Redesigning a minibinder against a DUF2442 domain-containing protein

The site on this DUF2442 domain-containing protein from Pseudomonadota posed a mixed chemical problem. Acidic side chains and exposed loop backbone lay among arginines and hydrophobic patches, and a binder had to compensate for the water it displaced from each polar group.

Target sequence: MIDVVSVKAVGGFKLHVGFSDGSSGVHDFSSTVARDGEMVRPLKEPAFFARVFVELGALSWPNGFDLDPIALHDRMAAAGELTRTAAE

Starting binder, 89 residues: MSLEEMFDKIVEVAEDFAERKGLRAVVQRKGEDEEDWAGSPKANISPKDSNDPRFYVSLGDDGSLRSIVRDKKDLEDLKELLEEIIRSL

This is the structural model for those sequences.
């Protein structure tokens, strides 16, 4: 089980994301917010996107949109975006 | 009952509840497309003129039901929704 444990907006559609396994990194969500859909539409405005928070282990937005933390972790790992602290 | 079947019932109840209250249910499901990685299945109960939900019910991968209400004035409506969901499961 992988949870998001921290998030920080770092400009544009980029977020620094920390995970429960001790990994963290910056991911650019531009492609995510470019998708079609009612849930994603408000995120296309940077001011709304920046209102992200962690809820129930997932990146969440005020309109109820959230992202699968396991899928996000896998995507960031595949892109080489994660670093891990020197803990077990 | 599978988690998908359970969530289908939750959606059914939530949509009916929202209609009776003059609200709308905005449903999030995990996508099946390669680029769709939306989060947990959840039914958001929102005003018809807003994207900001008053509360929601979500179904975890472990079968847990979870809900968040952001304002205590909405607790009675959430209680009613939860009671209706329980009766349908």
């Amino acid at each position: 089980m992988i949870d998001v444990v921290s998030v920080k907006a770092v400009g544009g559609f980029k977020l620094h994301v920390g995970f429960s396994d001790g990994s963290s990194g910056v991911h650019d969500f531009s492609s995510t917010v470019a998708r079609d859909g009612e849930m994603v539409r408000p995120l296309k405005e940077p001011a709304f996107f920046a209102r992200v928070f962690v809820e129930l282990g997932a990146l969440s937005w005020p309109n109820g949109f959230d992202l699968d933390p396991i899928a996000l972790h896998d995507r960031m790992a595949a892109a080489g975006e994660l670093t891990r602290t020197a803990a077990e | 009952m599978s988690l998908e079947e359970m969530f289908d019932k939750i959606v059914e109840v939530a949509e009916d509840f929202a209609e009776r209250k003059g609200l709308r249910a905005v449903v999030q499901r995990k996508g099946e497309d390669e680029e769709d990685w939306a989060g947990s299945p959840k039914a958001n109960i929102s005003p018809k003129d807003s994207n900001d939900p008053r509360f929601y019910v979500s179904l975890g991968d472990d079968g847990s039901l979870r809900s968040i209400v952001r304002d205590k004035k909405d607790l009675e409506d959430l209680k009613e929704l939860l009671e209706e969901i329980i009766r349908s499961l």

Nothing was measured, and every structure and binding outcome was a model's prediction. Each step made replacements in the baseline, the best binder so far, and they were discarded unless noted as carried forward.

Step 1 made K42E and D52H. Binder Lys42, on strand 2, had formed a salt bridge with target Asp66 and a hydrogen bond to the Gly64 backbone, while loop residue Asp52 had only grazed the target. For this variant, predicted binding deteriorated, and no reliable pose emerged. A carboxylate facing Asp66 would probably be repelled, although D52H may have contributed.

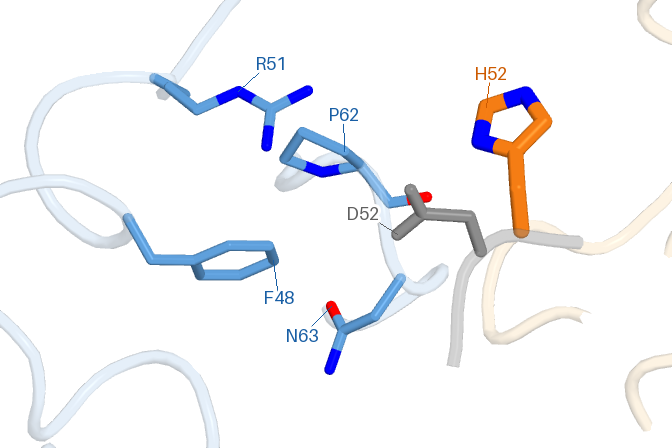
Binder D52H, with the old side chain gray, the new one orange, and target Phe48, Arg51, Pro62 and Asn63 blue. The close-ups each come from a single predicted structure, whose polar contacts are dashed; the text counts only contacts that most of the models share.

Step 2 paired N44F on strand 2 with R66A on strand 4. Binder Asn44 had brushed target Met39, Asn63 and Gly64, and Arg66 had rested on target Leu56. The variant was predicted to bind less tightly than the baseline. Its placement was uncertain, but crowding by the ring or loss of the leucine contact could have been responsible.

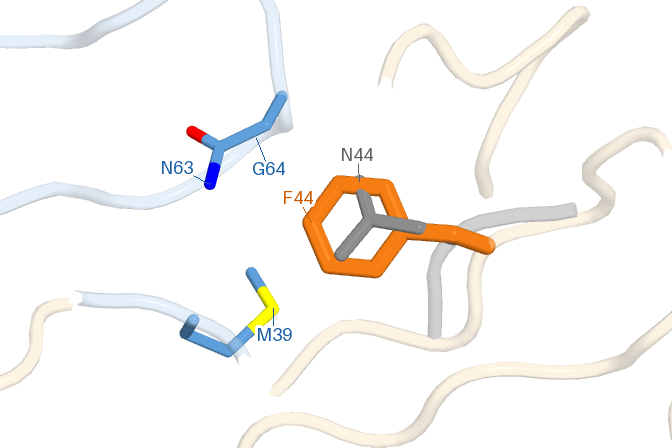
Binder N44F beside target Met39, Asn63 and Gly64.

Step 3 combined R24K, W37R and R66Y. Binder Arg24 had paired with target Glu38, and Arg66 had touched target Leu56. Loop residue Trp37 had covered target Phe29, Leu67, Ala71, Leu72 and Arg75. Set against the baseline, this was an equivalent binder in the model. Lys24 kept its salt bridge, Tyr66 made little contact, and Arg37 retained a backbone hydrogen bond to target Asp68 while pairing with its charge. Polar contacts may have offset the lost aromatic packing.

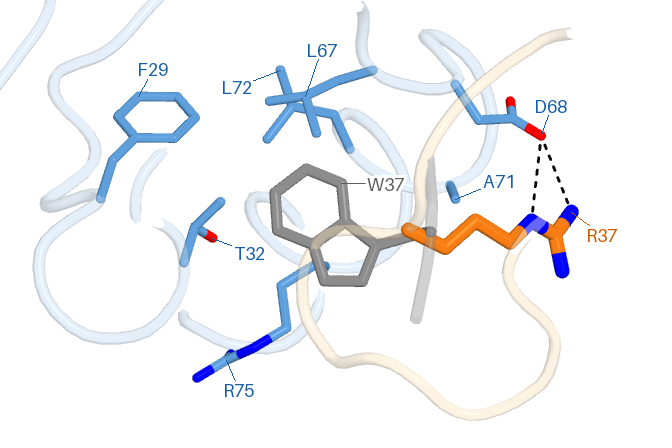
Binder W37R among target Phe29, Leu67, Asp68, Ala71, Leu72 and Arg75.

Step 4 made S58W and R70K. Binder Ser58, on strand 3, had scarcely reached target Leu56, and loop residue Arg70 had formed a salt bridge with target Glu55. Computed binding deteriorated, leaving no dependable pose. Tryptophan may have been too bulky, or lysine a poor substitute for arginine's broad charged tip.

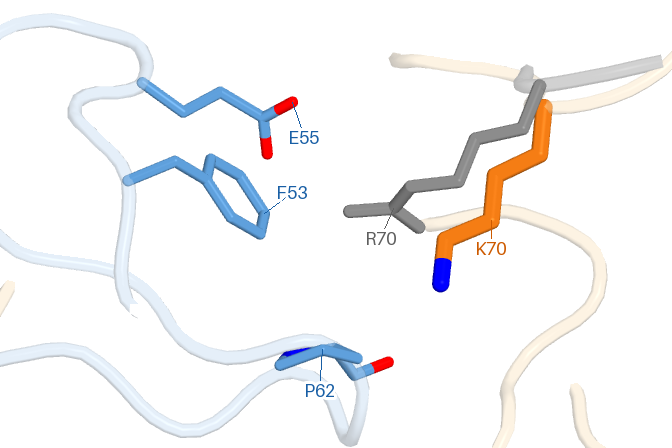
Binder R70K, overlaid on the earlier pose, near target Phe53, Glu55 and Pro62.

Step 5 introduced K30Y and R70M, where the old loop residues had paired with target Asp68 and Glu55, respectively. The variant was expected to bind less tightly than the baseline. It could not be placed confidently, plausibly because both acids had lost their positive partners.

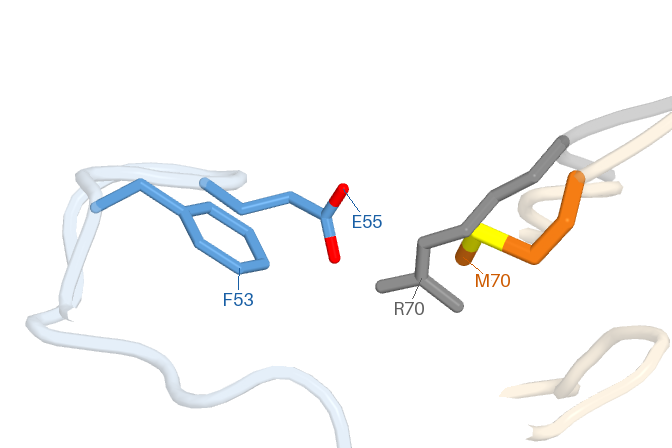
Binder R70M, overlaid on the earlier pose, near target Phe53 and Glu55.

Step 6 made N44T and D52L, replacing residues that had lightly touched the target around Asn63. The modelled result was a binder equivalent to the baseline. Leu52 settled against target Pro62, while the salt bridges from binder Glu35 to target Arg75 and from binder Arg70 to target Glu55 disappeared. New packing may have balanced those losses.

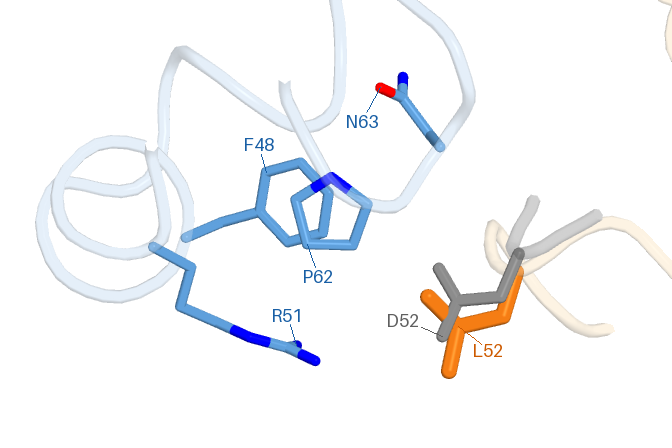
Binder D52L beside target Phe48, Arg51, Pro62 and Asn63.

Step 7 paired K42L with I68L. Binder Lys42 had engaged target Gly64 and Asp66, and Ile68, on strand 4, had leaned on target Glu55. Predicted binding worsened, with no trustworthy pose. Leucine's inability to make lysine's polar contacts was a likely cause, though neither replacement was isolated.

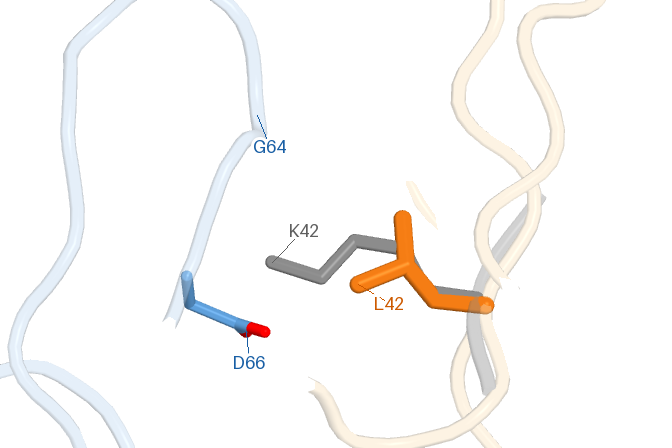
Binder K42L, overlaid on the earlier pose, near target Gly64 and Asp66.

Step 8 combined D36W, K42I and N51K. Binder Asp36 had skimmed target Arg35, Lys42 had held target Gly64 and Asp66, and Asn51 had touched target Pro42. The variant was computed to bind less tightly than the baseline, and its pose was unresolved. This again suggested a need for Lys42, although the loop replacements could also have mattered.

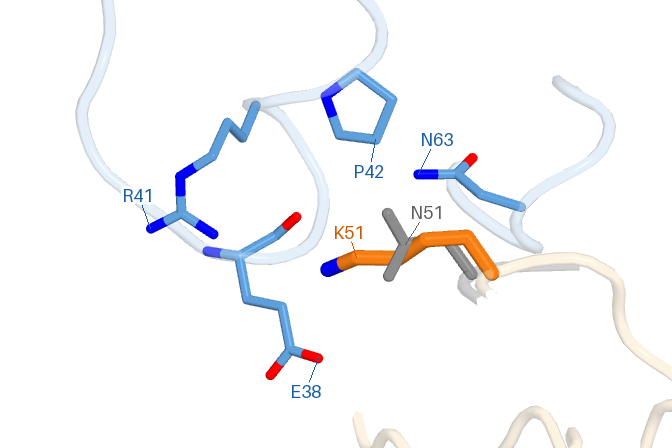
Binder N51K, overlaid on the earlier pose, near target Glu38, Arg41, Pro42 and Asn63.

Step 9 made Q28E and D36L. Binder Gln28, on strand 1, had hydrogen-bonded to the backbone and side chain of target Asp66, while Asp36 had grazed target Arg35. Against the baseline, this was a weaker predicted binder, without a settled pose. Glutamate lacks glutamine's hydrogen bond donor, and its charge probably suited Asp66 poorly.

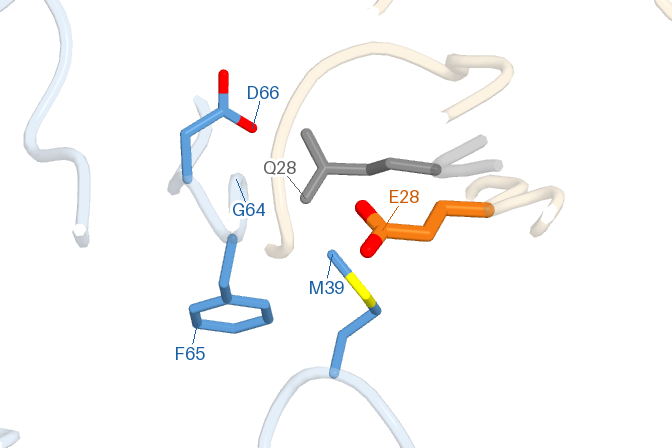
Binder Q28E beside target Met39, Gly64, Phe65 and Asp66.

Step 10 introduced W37E and I68V. Binder Trp37 had covered the patch around target Ala71, and Ile68 had contacted target Glu55. Predicted binding persisted about unchanged. Glu37 kept the backbone bond to target Asp68, hydrogen-bonded to Thr32 and took over the Arg75 salt bridge from binder Glu35. Val68 still reached Glu55. Polar bonding apparently substituted for the ring's packing.

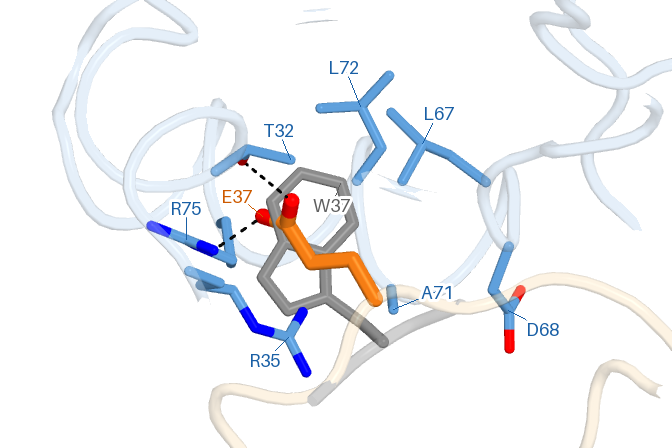
Binder W37E among target Thr32, Arg35, Asp68, Ala71 and Arg75.

Step 11 made E35D, W37A and S40I in one loop. Binder Glu35 had engaged target Arg35 and Arg75, Trp37 had covered the hydrophobic patch, and Ser40 had brushed target Asp66. The variant was predicted to bind about as tightly as the baseline. Asp35 kept the Arg75 salt bridge, Ala37's backbone bonded to Arg35, and Ile40 lay against target Asp66 and Asp68. Binder Gly39 lost its bonds to Asp66, but new backbone bonds from binder Ala38 and Ile40 seemingly compensated.

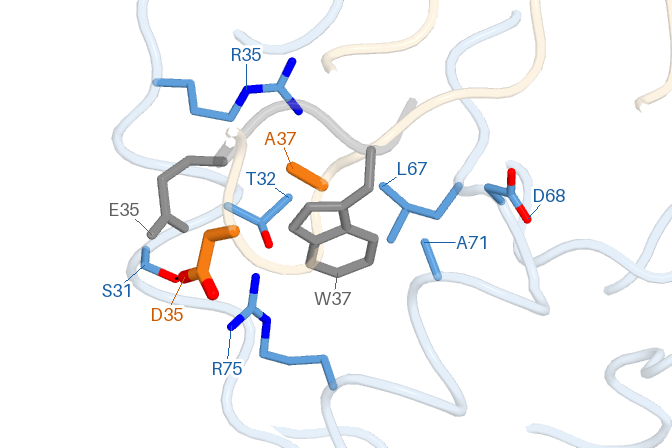
Binder W37A and E35D near target Thr32, Arg35, Asp68 and Arg75.

Step 12 combined Q28I, D36Y and R70N. The old residues had, respectively, hydrogen-bonded to target Asp66, grazed Arg35 and paired with Glu55. The model made this a weaker binder than the baseline and found no convincing pose. Isoleucine could not supply the amide's bonds, nor asparagine the charge, and either loss might have mattered.

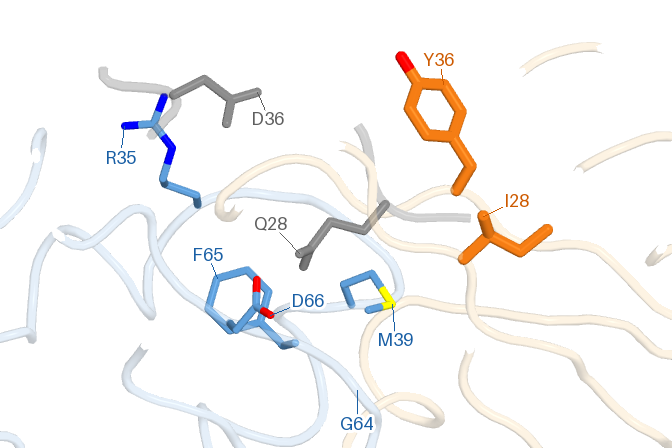
Binder Q28I and D36Y, overlaid on the earlier pose, near target Arg35, Met39, Phe65 and Asp66.

Step 13 made G39L and Y56V. Binder Gly39 had bonded backbone to backbone with target Asp66. Tyr56, on strand 3, had hydrogen-bonded to target Glu55 and rested against it and Leu56. Computed binding deteriorated, and placement became uncertain. Leucine may have obstructed the close backbone approach, while valine lacked tyrosine's reach and hydroxyl.

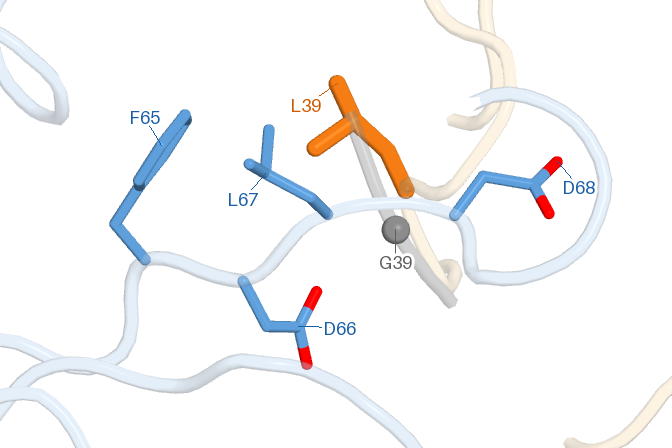
Binder G39L beside target Phe65, Asp66, Leu67 and Asp68.

Step 14 combined R24K, A38T and I68V. Binder Arg24 had paired with target Glu38, loop residue Ala38 had skimmed target Asp66 through Asp68, and Ile68 had touched target Glu55. The variant was predicted to bind more tightly than the baseline, and all three replacements were carried forward. Thr38 met target Phe65 and Val68 added target Leu56, while Lys24 had no lasting contact. The added packing may have outweighed the lost salt bridge, but no single replacement could be credited.

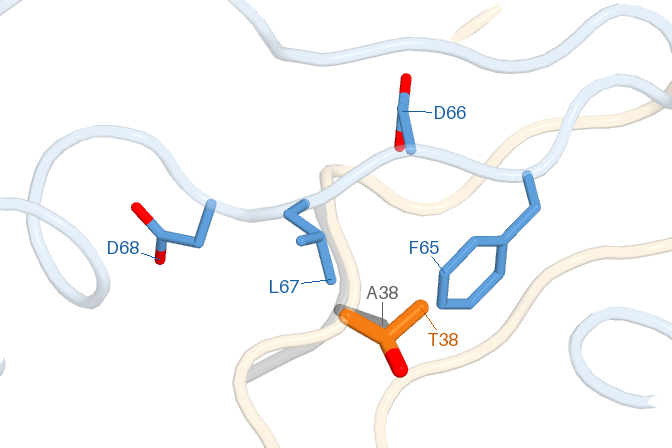
Binder A38T beside target Phe65, Asp66, Leu67 and Asp68.

Step 15 made the loop replacements E34F and P53A. Binder Glu34 had lacked a steady partner, and Pro53 had rested on target Asn63. Set against the baseline, this was a far stronger predicted binder, and both replacements were carried forward. Ala53 formed a backbone hydrogen bond with target Pro62, and binder Asn51 lay against target Pro42 and Phe48, although binder Tyr56 lost its packing. Alanine has the backbone NH that proline lacks, which could explain the gain. Phe34 found no stable contact, but an indirect contribution remained possible.

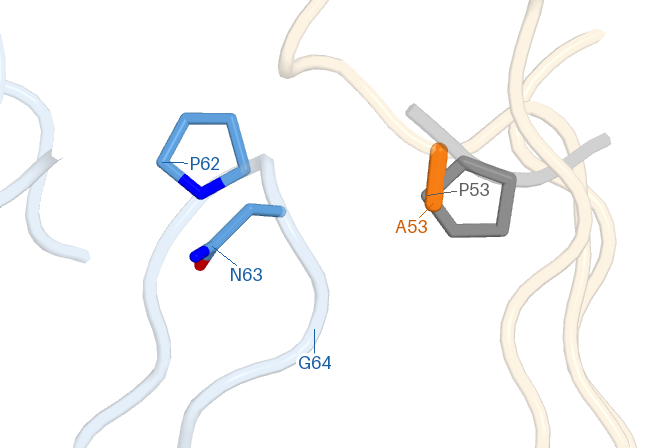
Binder P53A beside target Pro62, Asn63 and Gly64.

Step 16 introduced D36P and T38P. Binder Asp36 had brushed target Arg35 and Arg75, and Thr38 had contacted target Phe65. Predicted binding stayed about the same. Pro36 reached target Leu67, Ala71 and Leu72, whereas Pro38 made only glancing contact, so the loop seemed to trade one patch for another.

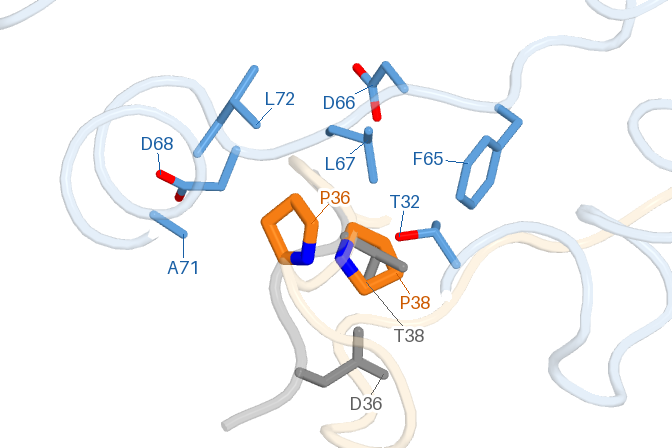
Binder T38P and D36P near target Phe65, Leu67, Ala71 and Leu72.

Step 17 made W37E and S58A. Binder Trp37 had covered target Phe29, Thr32, Leu67, Ala71, Leu72 and Arg75, while Ser58 had no persistent contact. The variant was predicted to bind more tightly than the baseline, and both replacements were carried forward. Glu37 kept the backbone bond to target Asp68 and formed a salt bridge with Arg75, and binder Asp36 paired with target Arg35. Ala58 remained without a partner. Charge matching may have helped, but W37E with I68V had been neutral in step 10, so the contacts did not fully explain the gain.

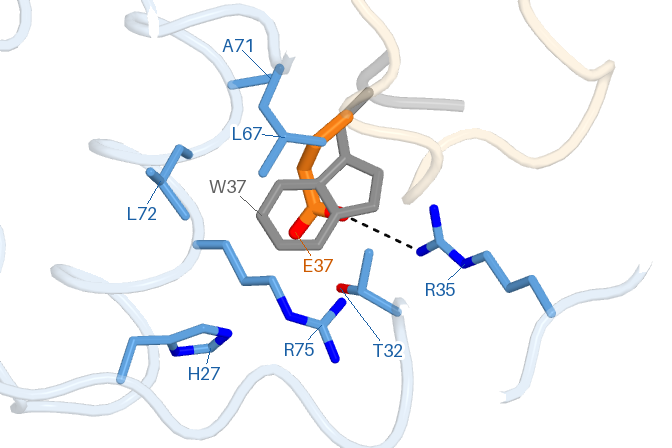
Binder W37E among target Thr32, Arg35, Leu67, Ala71, Leu72 and Arg75.

The best design carried R24K, E34F, W37E, A38T, P53A, S58A and I68V. Its interface was confidently modelled, and its predicted binding was far better than that of the starting binder.

Final sequence: MSLEEMFDKIVEVAEDFAERKGLKAVVQRKGEDFEDETGSPKANISPKDSNDARFYVALGDDGSLRSVVRDKKDLEDLKELLEEIIRSL

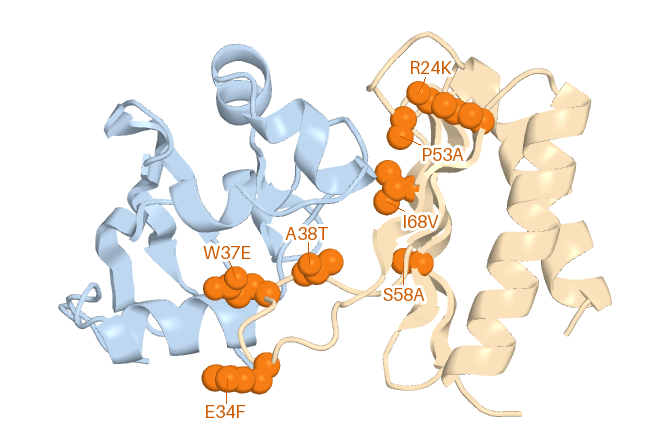
The final complex, with the target pale blue, the binder pale orange and side chains that differ from the start as orange spheres.

The predictions favored a binder that hydrogen-bonded along the target loop from Pro62 to Asp68. On the binder, that meant an amide at position 28, lysine at 42, and backbone bonds from Glu37, Gly39 and Ala53, the last requiring an NH that proline could not offer. Complementary charges surrounded this core: binder Lys30 and Arg70 faced target Asp68 and Glu55, while binder Asp36, Glu37 and Asp52 faced target Arg35, Arg75 and Arg51. Binder Tyr56 and a compact Val68 also met Glu55, and position 37 did not need an aromatic ring.

The predictions disfavored acidic or hydrophobic replacements of binder Gln28 and Lys42. They also argued for keeping Arg70, although its salt bridge was once lost without net cost, and for caution with bulk at binder positions 39, 44 and 58. All of these were inferences from replacements made in combination.